Q: What surface does the binder cover? The target is a bacterial RelE/ParE family toxin: MSYTIVYYSEAVQEEIRALPATLLARYFCLTDRMEEYGANLGYPHTEAFGDGLFELRLKGVEGIARVFYCTLVGKRIVMLHGFVKKSPKTPPKERRIAEARMKEIKNANSR

The starting antibody Fv, numbered sequentially along each chain, is: VH: EVQLVESGGGLIQPGGSLRLSCAASGLELEDYDIHWVRQAPGKGLEWVSVLTSFGRIYYADSVKGRFTISRNNSKNTLYLQMNSLRAEDTAIYYCARGNIFRLYSWGQGTLVTVSS VL: DIQMTQSPSSVSASVGDRVTITCRASQGIKSYLAWYQQKPGKAPQLLIYAASILRSGVPPRFSGSGSGTDFTLTITSLQPEDFASYYCQQWGVSPRVTFGGGTKVEIK

This is the structural model for those sequences.
């Protein structure tokens, strides 16, 4: 394996563990590929927002979920924030949570 | 190319102590949940302990108070200090890398025999 | 802790047979269950996780199903390399892990 999936916090780990079964299955399938190929799997699986922020796109019979993540030095991929979509548009709050966590992580790891 | 290599097993008398090591290459142990799992001869798998990527430590009730899990990050090595050993602690001890629901990288194990 | 009851403890089977192994949790664990294969003298290897997802490289003759308390591992056409011991493992709401007692699949 070339890359490591890590989590911003235990709470983020629990958010992801609590995903509906089909969405959790997609999460593991895609993150296994990220461990091999890196953070950007491309459409329709991931979206890059610039500044190292990415979104993992999960779709299944239970609905749709998103997991925001970022990249760090040392081939680490940090899962920042996961949620189940309740509407067609991602609420701006969800992205702001992820951006704040990314800024915190990158500031703590800047060298 | 991920490798986990256990060592430190051997023959010890009841009441004795041993320290097992799990040396890792191809991964940084601090990024993962790392477990100790044991298997008595001819028996099934028994979970022993975990040190999580967030630094939480948990033990099976059968070993709590006698065993201590720890990690040296600069040596990329996990340890299991085993005190007050009993005959029922006789087993092959594995270290295993975990992620949420799965233990997907295992060492080949080290044998601990507790006998008079 | 969550008790995992696995059955049968052993099964004798021939190449080509369908083999079914069951695992029951003492309380609901949603889909937080994995299956491992262990060949004699070797460490266990992860086969299935989240009850039904095959690890990369696992042949499609293996399948897992179930949720809640009752789970099944099925091998639809047993091959010579499938003679091994199989273990279920839960990771419910606790980081504490529990294994089933194992099922030895032997050549008839």
């Amino acid at each position: 394996m070339s890359y490591t999936i890590v989590y911003y916090s235990e709470a983020v780990q629990e958010e992801i563990r609590a995903l509906p079964a089909t969405l959790l299955a997609r999460y593991f399938c895609l993150t296994d590929r990220m461990e091999e190929y890196g953070a950007n799997l491309g459409y329709p699986h991931t979206e890059a927002f610039g500044d190292g922020l990415f979104e993992l796109r999960l779709k299944g019979v239970e609905g749709i979920a998103r997991v925001f993540y970022c990249t760090l030095v040392g081939k680490r991929i940090v899962m920042l924030h996961g949620f189940v979509k309740k509407s067609p548009k991602t609420p701006p709050k969800e992205r702001r949570i992820a951006e704040a966590r990314m800024k915190e992580i990158k500031n703590a790891n800047s060298r | 190319e991920v490798q986990l290599v256990e060592s430190g097993g051997g023959l010890i008398q009841p009441g004795g102590s041993l320290r097992l090591s799990c040396a890792a290459s191809g991964l940084e142990l601090e990024d993962y949940d790392i477990h100790w799992v044991r298997q008595a001869p001819g028996k099934g798998l028994e979970w022993v302990s975990v040190l999580t990527s967030f630094g939480r430590i948990y033990y099976a009730d059968s070993v709590k108070g006698r065993f201590t899990i720890s990690r040296n990050n600069s040596k990329n090595t996990l340890y299991l200090q085993m005190n007050s050993l009993r005959a029922e602690d006789t087993a092959i001890y594995y270290c295993a890398r975990g992620n949420i629901f799965r233990l997907y990288s295992w060492g080949q194990g080290t044998l601990v025999t507790v006998s008079s | 802790d969550i008790q995992m009851t696995q059955s049968p403890s052993s099964v004798s089977a021939s190449v080509g047979d369908r083999v079914t192994i069951t695992c029951r949790a003492s309380q609901g664990i949603k889909s937080y269950l994995a299956w491992y294969q262990q060949k004699p003298g070797k460490a266990p290897q992860l086969l299935i996780y989240a009850a039904s997802i095959l690890r990369s490289g696992v042949p499609p003759r293996f399948s897992g199903s179930g949720s809640g308390t009752d789970f099944t591992l099925t091998i639809t056409s047993l091959q010579p390399e499938d003679f091994a011991s199989y273990y279920c493992q839960q990771w419910g709401v606790s980081p504490r892990v529990t294994f089933g007692g194992g099922t030895k699949v032997e050549i008839k």

A: It covers strand residues T4 to Y7 and R76, the loop at Y8 and S9, and helical surface from E10 to E35. All structures and binding outcomes here are computational estimates, and none has been measured.

Q: VH F101, in CDR-H3, packs against target R17, L24 and F28. Where does VH F101W land relative to the baseline?

A: On par, by prediction, so the baseline stays. Tryptophan touches only R17, and its extra bulk apparently adds nothing.

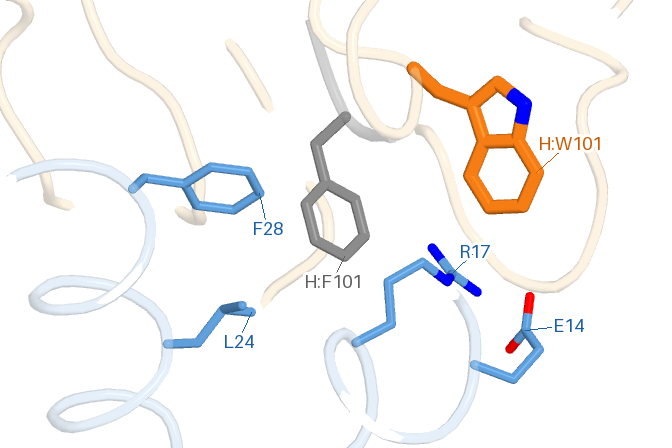
VH F101W near target R17, L24 and F28, with the old side chain gray, the new orange and the target blue. Throughout, dashed lines are the polar contacts of just the one model drawn; a bond that most other predictions lack is treated as absent in the text.

Q: VL Y32, in CDR-L1, lies against target R17 and hydrogen-bonds to its backbone. Is VL Y32H stronger or weaker?

A: Stronger, as modelled, and it becomes the baseline. Histidine keeps both contacts, while VH Y104 loses its hydrogen bond to target E35. The contacts don't explain the gain.

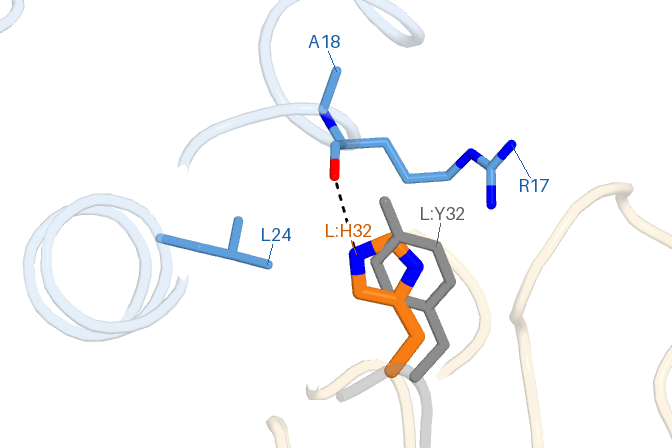
VL Y32H beside target R17, A18 and L24.

Q: In CDR-H2, VH F54 covers target Y7 through E10 and Q13, and R56 pairs with E10. VH R102, in CDR-H3, pairs with target D32. With VH F54Y/R56E/R102M, should we expect improvement?

A: No, expect a steep decline. No reliable pose emerges. Removing both positive charges and putting glutamate near E10 may be responsible, but the replacements aren't separated.

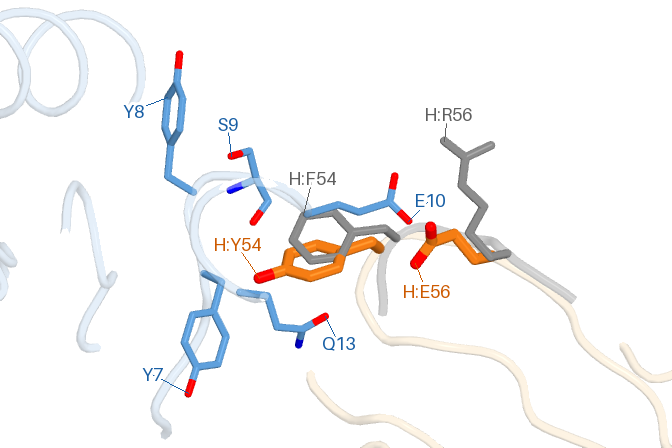
VH F54Y/R56E, overlaid on the baseline pose, near target Y7 through E10 and Q13.

Q: VH Y32, in CDR-H1, packs and hydrogen-bonds with target T4; VH I100, in CDR-H3, touches Y7, I16, R17 and F28. Does VH Y32F/F54Y/I100V hold on more tightly?

A: Seemingly not; its predicted grip loosens greatly. F32 cannot make the hydrogen bond, and V100 reaches only Q13. Y54 bonds to the backbone of Y7 and S9 but packs only against S9 and E10. Reduced packing plausibly contributes.

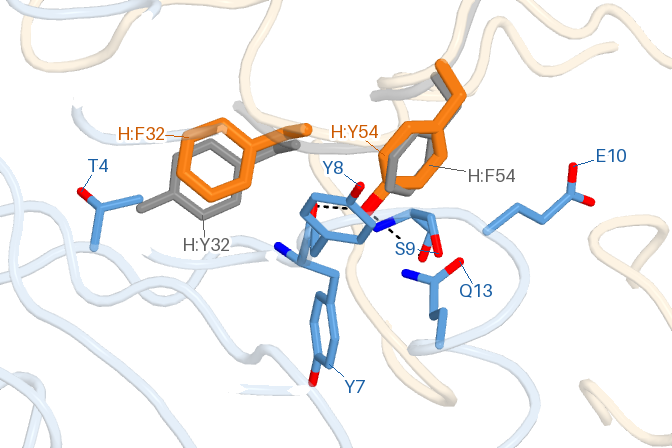
VH Y32F/F54Y with target T4, Y7 through E10 and Q13.

Q: VH D33 has no steady contact, F101 now touches only target R17, and Y104 grazes E35. Does VH D33G/F101Y/Y104H bind better?

A: No, it is predicted to bind worse. G33 makes no steady contact, Y101 stays on R17 and H104 grazes D32. Polar contacts reshuffle: VH R97 pairs with E35, while hydrogen bonds to T4 and D32 disappear. No single cause stands out.

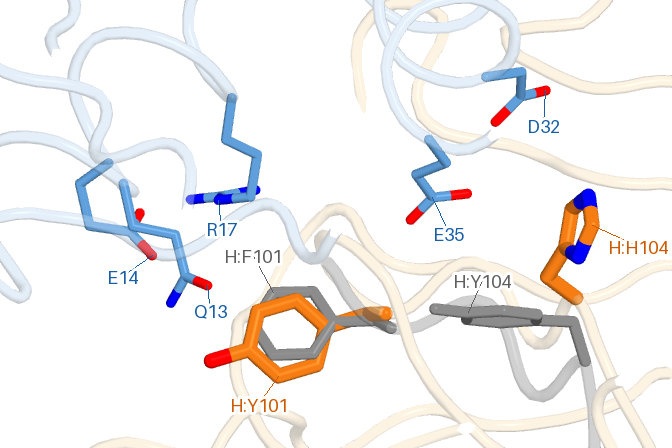
VH F101Y/Y104H near target Q13, E14, R17, D32 and E35.

Q: VH F54D replaces the ring over target Y7 through E10. Is it likely to gain or lose affinity?

A: A large loss is predicted, with no dependable pose. Aspartate probably cannot supply the broad packing, and E10 may repel it.

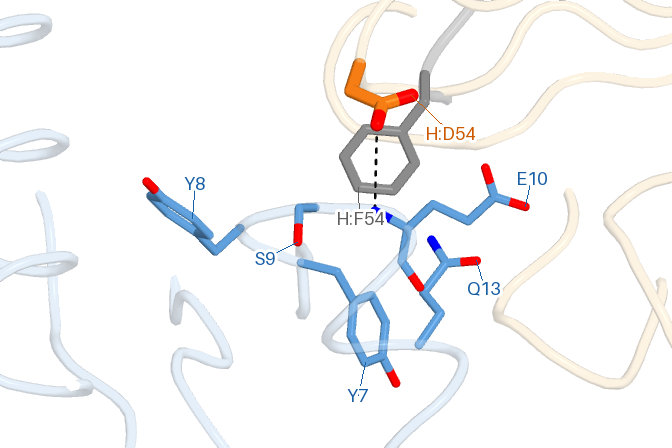
VH F54D beside target Y7 through E10 and Q13.

Q: VH G98 has no steady contact and F101 touches target R17. VL W91, in CDR-L3, packs against R17 and bonds to it through the backbone. Where does VH G98D/F101L with VL W91I land?

A: Above the baseline in the predictions, so all three carry forward. L101 touches R17 and F28, while D98 and I91 lack steady contacts and VH Y32 loses its bond to T4. Leucine may fit better, but its share is unknown.

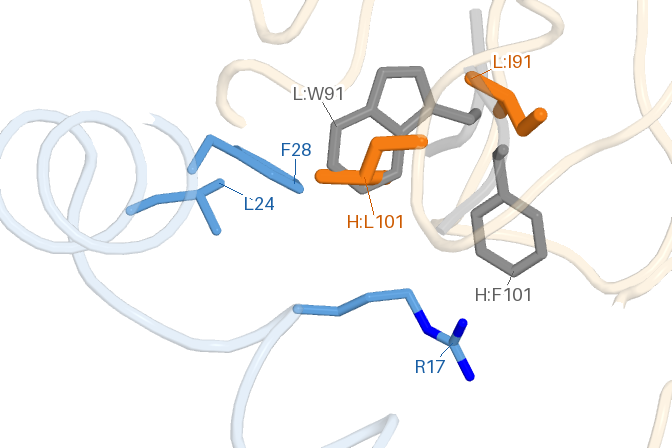
VH F101L and VL W91I near target R17, L24 and F28.

Q: VL G92, in CDR-L3, only brushes target R17. Is VL G92D stronger or weaker?

A: Neither; predicted binding is about equal, and glycine stays. The aspartate forms no steady contact, even with positive R17.

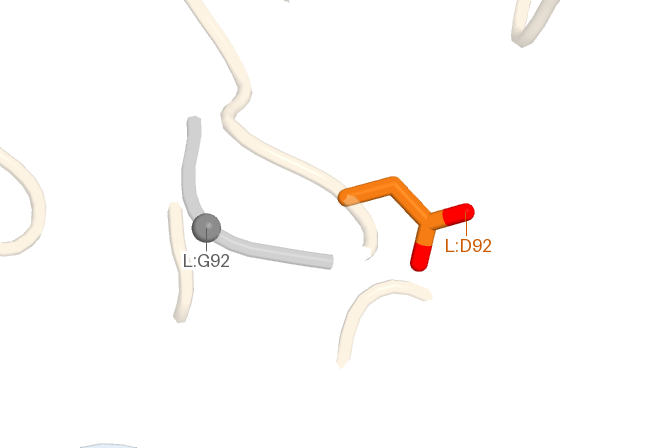
VL G92D, with the old binder overlaid on the new pose and no target residue close enough to draw.

Q: VH R102 packs against target F28 and forms a salt bridge with D32. Should we expect VH R102I to improve things?

A: No, expect a sharp decline. Isoleucine still touches F28, but the bridge disappears and the pose shifts. That charge pair probably helps position the binder.

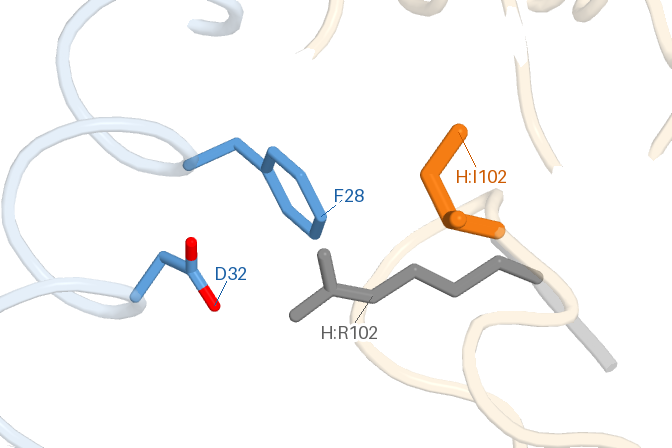
VH R102I with target F28 and D32.

Q: VH Y32 rests on target T4, VH I100 on Y7, Q13 and F28, and VL G92 brushes R17. Does VH Y32W/I100F with VL G92L grip more tightly?

A: Seemingly not; the modelled grip is far looser. W32 and L92 contact what their predecessors did, and F100 adds I16, R17 and Y27. However, VL H32 loses R17, so the added bulk may disturb the fit.

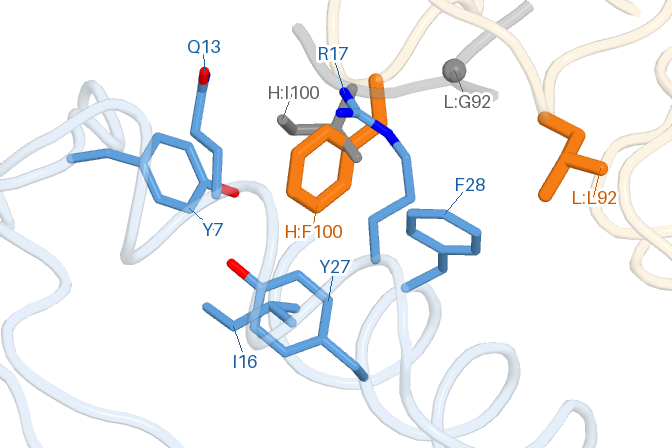
VH I100F and VL G92L near target Y7, Q13, I16, R17, Y27 and F28.

Q: VH F54 covers the target's loop, VH L101 touches R17 and F28, and VL A50, in CDR-L2, grazes L24. Is binding better with VH F54I/L101F and VL A50G?

A: No, far worse by prediction, with no trustworthy pose. Losing the flat ring at 54 is a plausible cause, though it isn't isolated here.

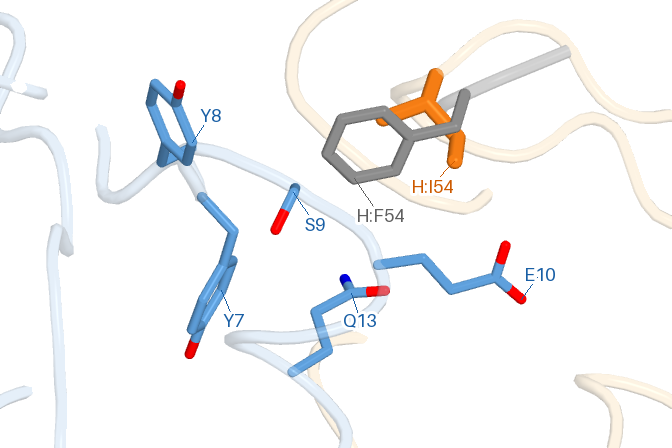
VH F54I beside target Y7 through E10 and Q13.

Q: Would VH F54M alone, at that same loop, gain or lose affinity?

A: It is predicted to lose some. Methionine keeps S9 and E10 but misses Y7, Y8 and Q13, suggesting that shape matters as well as hydrophobicity.

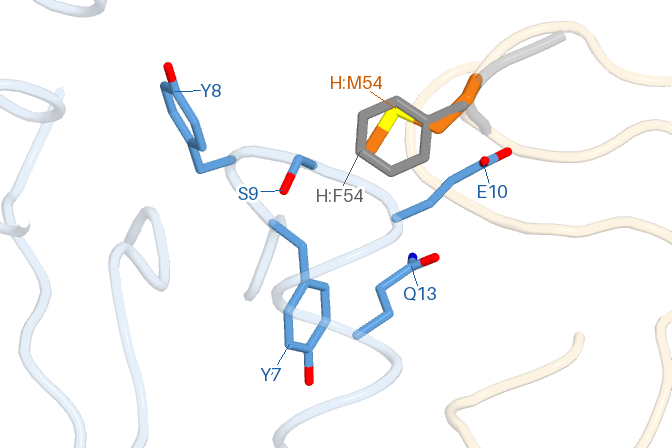
VH F54M against target Y7 through E10 and Q13.

Q: VL R55, in CDR-L2, has no steady target contact. Where does VL R55K land?

A: Above the baseline, as computed, and it carries forward. Lysine makes no steady contact either. VH D31 gains packing against target R76, but any link is unclear.

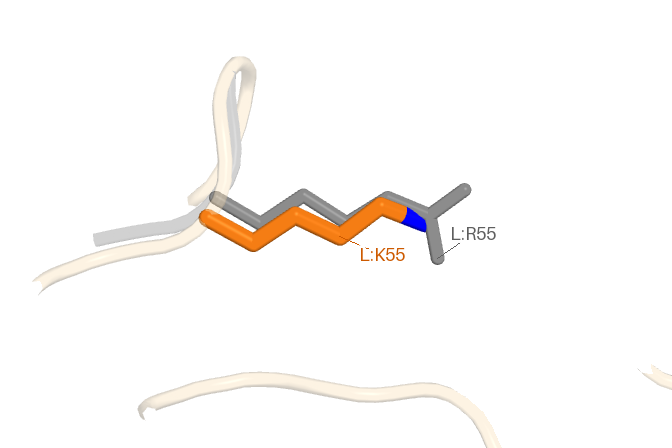
VL R55K, with no target residue near enough to draw.

Q: VH R56 pairs with target E10, VL H32 packs against R17 and bonds to its backbone, and VL G92 brushes R17. Is VH R56H with VL H32Q/G92Q stronger or weaker?

A: Much weaker, as predicted. H56 offers E10 only a hydrogen bond, Q32 keeps the backbone bond without the packing, and Q92 has no steady contact. The lost charge and lost ring may both matter.

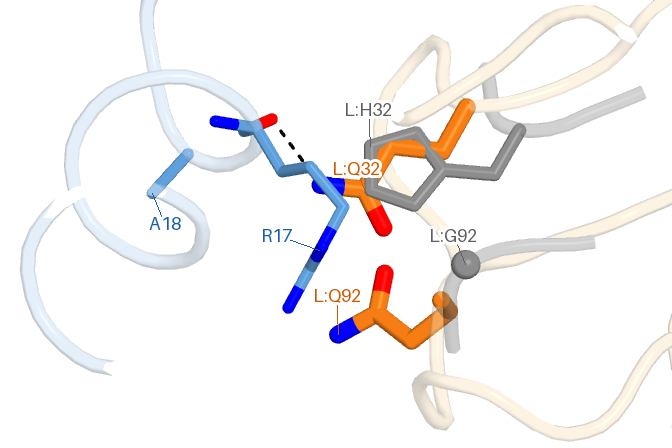
VL H32Q/G92Q near target R17 and A18.

Q: VH D31, in CDR-H1, touches target T4 and V6 and forms a salt bridge with R76. Should we expect improvement from VH D31Y?

A: No, expect a decline. Tyrosine keeps the packing but trades the bridge for a hydrogen bond, and VH N99 loses its bond to the backbone of target I5. R76 seems to prefer a negative partner.

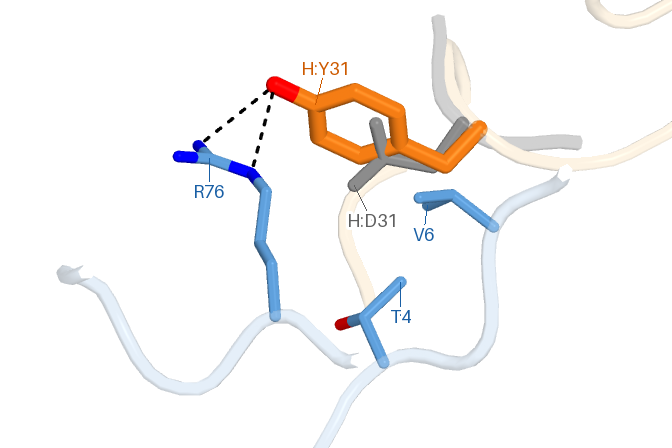
VH D31Y with target T4, V6 and R76.

Q: Does VH F54K, replacing the ring over target Y7 through E10 and Q13, hold on more tightly?

A: Seemingly not; its computed grip loosens greatly. Lysine bonds to the Y7 backbone but forms no bridge with E10, and the N99 bond disappears. The missing packing is the likely cost.

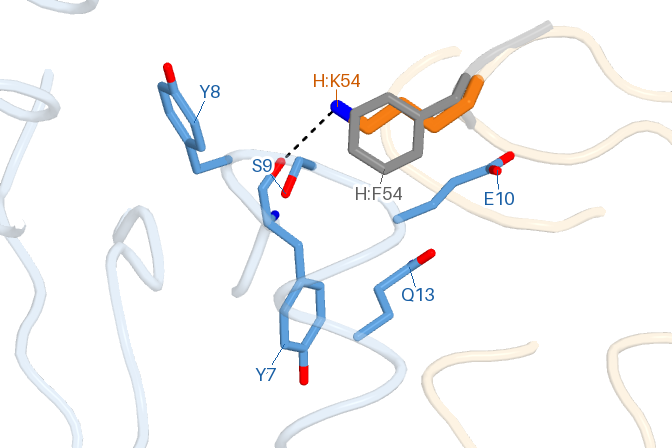
VH F54K beside target Y7 through E10 and Q13.

Q: Which design is best overall?

A: The one with VH G98D/F101L and VL Y32H/W91I/R55K, predicted to bind far better than the start: VH: EVQLVESGGGLIQPGGSLRLSCAASGLELEDYDIHWVRQAPGKGLEWVSVLTSFGRIYYADSVKGRFTISRNNSKNTLYLQMNSLRAEDTAIYYCARDNILRLYSWGQGTLVTVSS VL: DIQMTQSPSSVSASVGDRVTITCRASQGIKSHLAWYQQKPGKAPQLLIYAASILKSGVPPRFSGSGSGTDFTLTITSLQPEDFASYYCQQIGVSPRVTFGGGTKVEIK

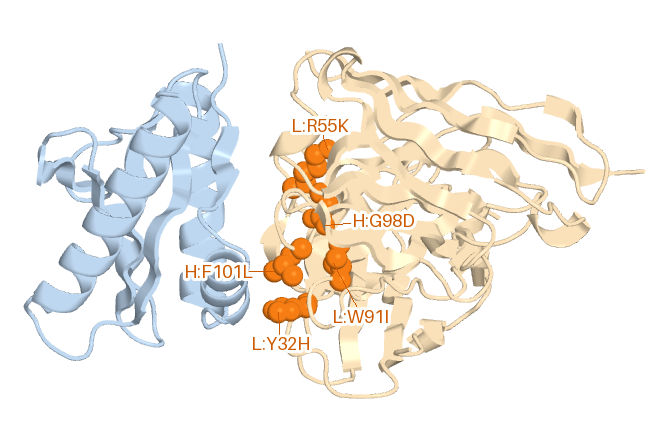
The final complex, with the target pale blue, the binder pale orange and changed side chains as orange spheres.

Q: What does this target want from a binder?

A: The predictions favor phenylalanine at VH 54, spread over target Y7 through E10 and Q13. They also favor complementary charges: VH R102 against D32, VH D31 against R76 and, less certainly, VH R56 against E10.

Around target R17 and F28, the favored design has medium-sized aliphatic residues, VH I100 and L101, though neither is assessed alone. Histidine at VL 32 suits R17, offering both a ring and a backbone hydrogen bond.

The predictions argue against replacing the VH 54 ring, giving up salt bridges, or assuming that bigger side chains and more contacts mean tighter binding.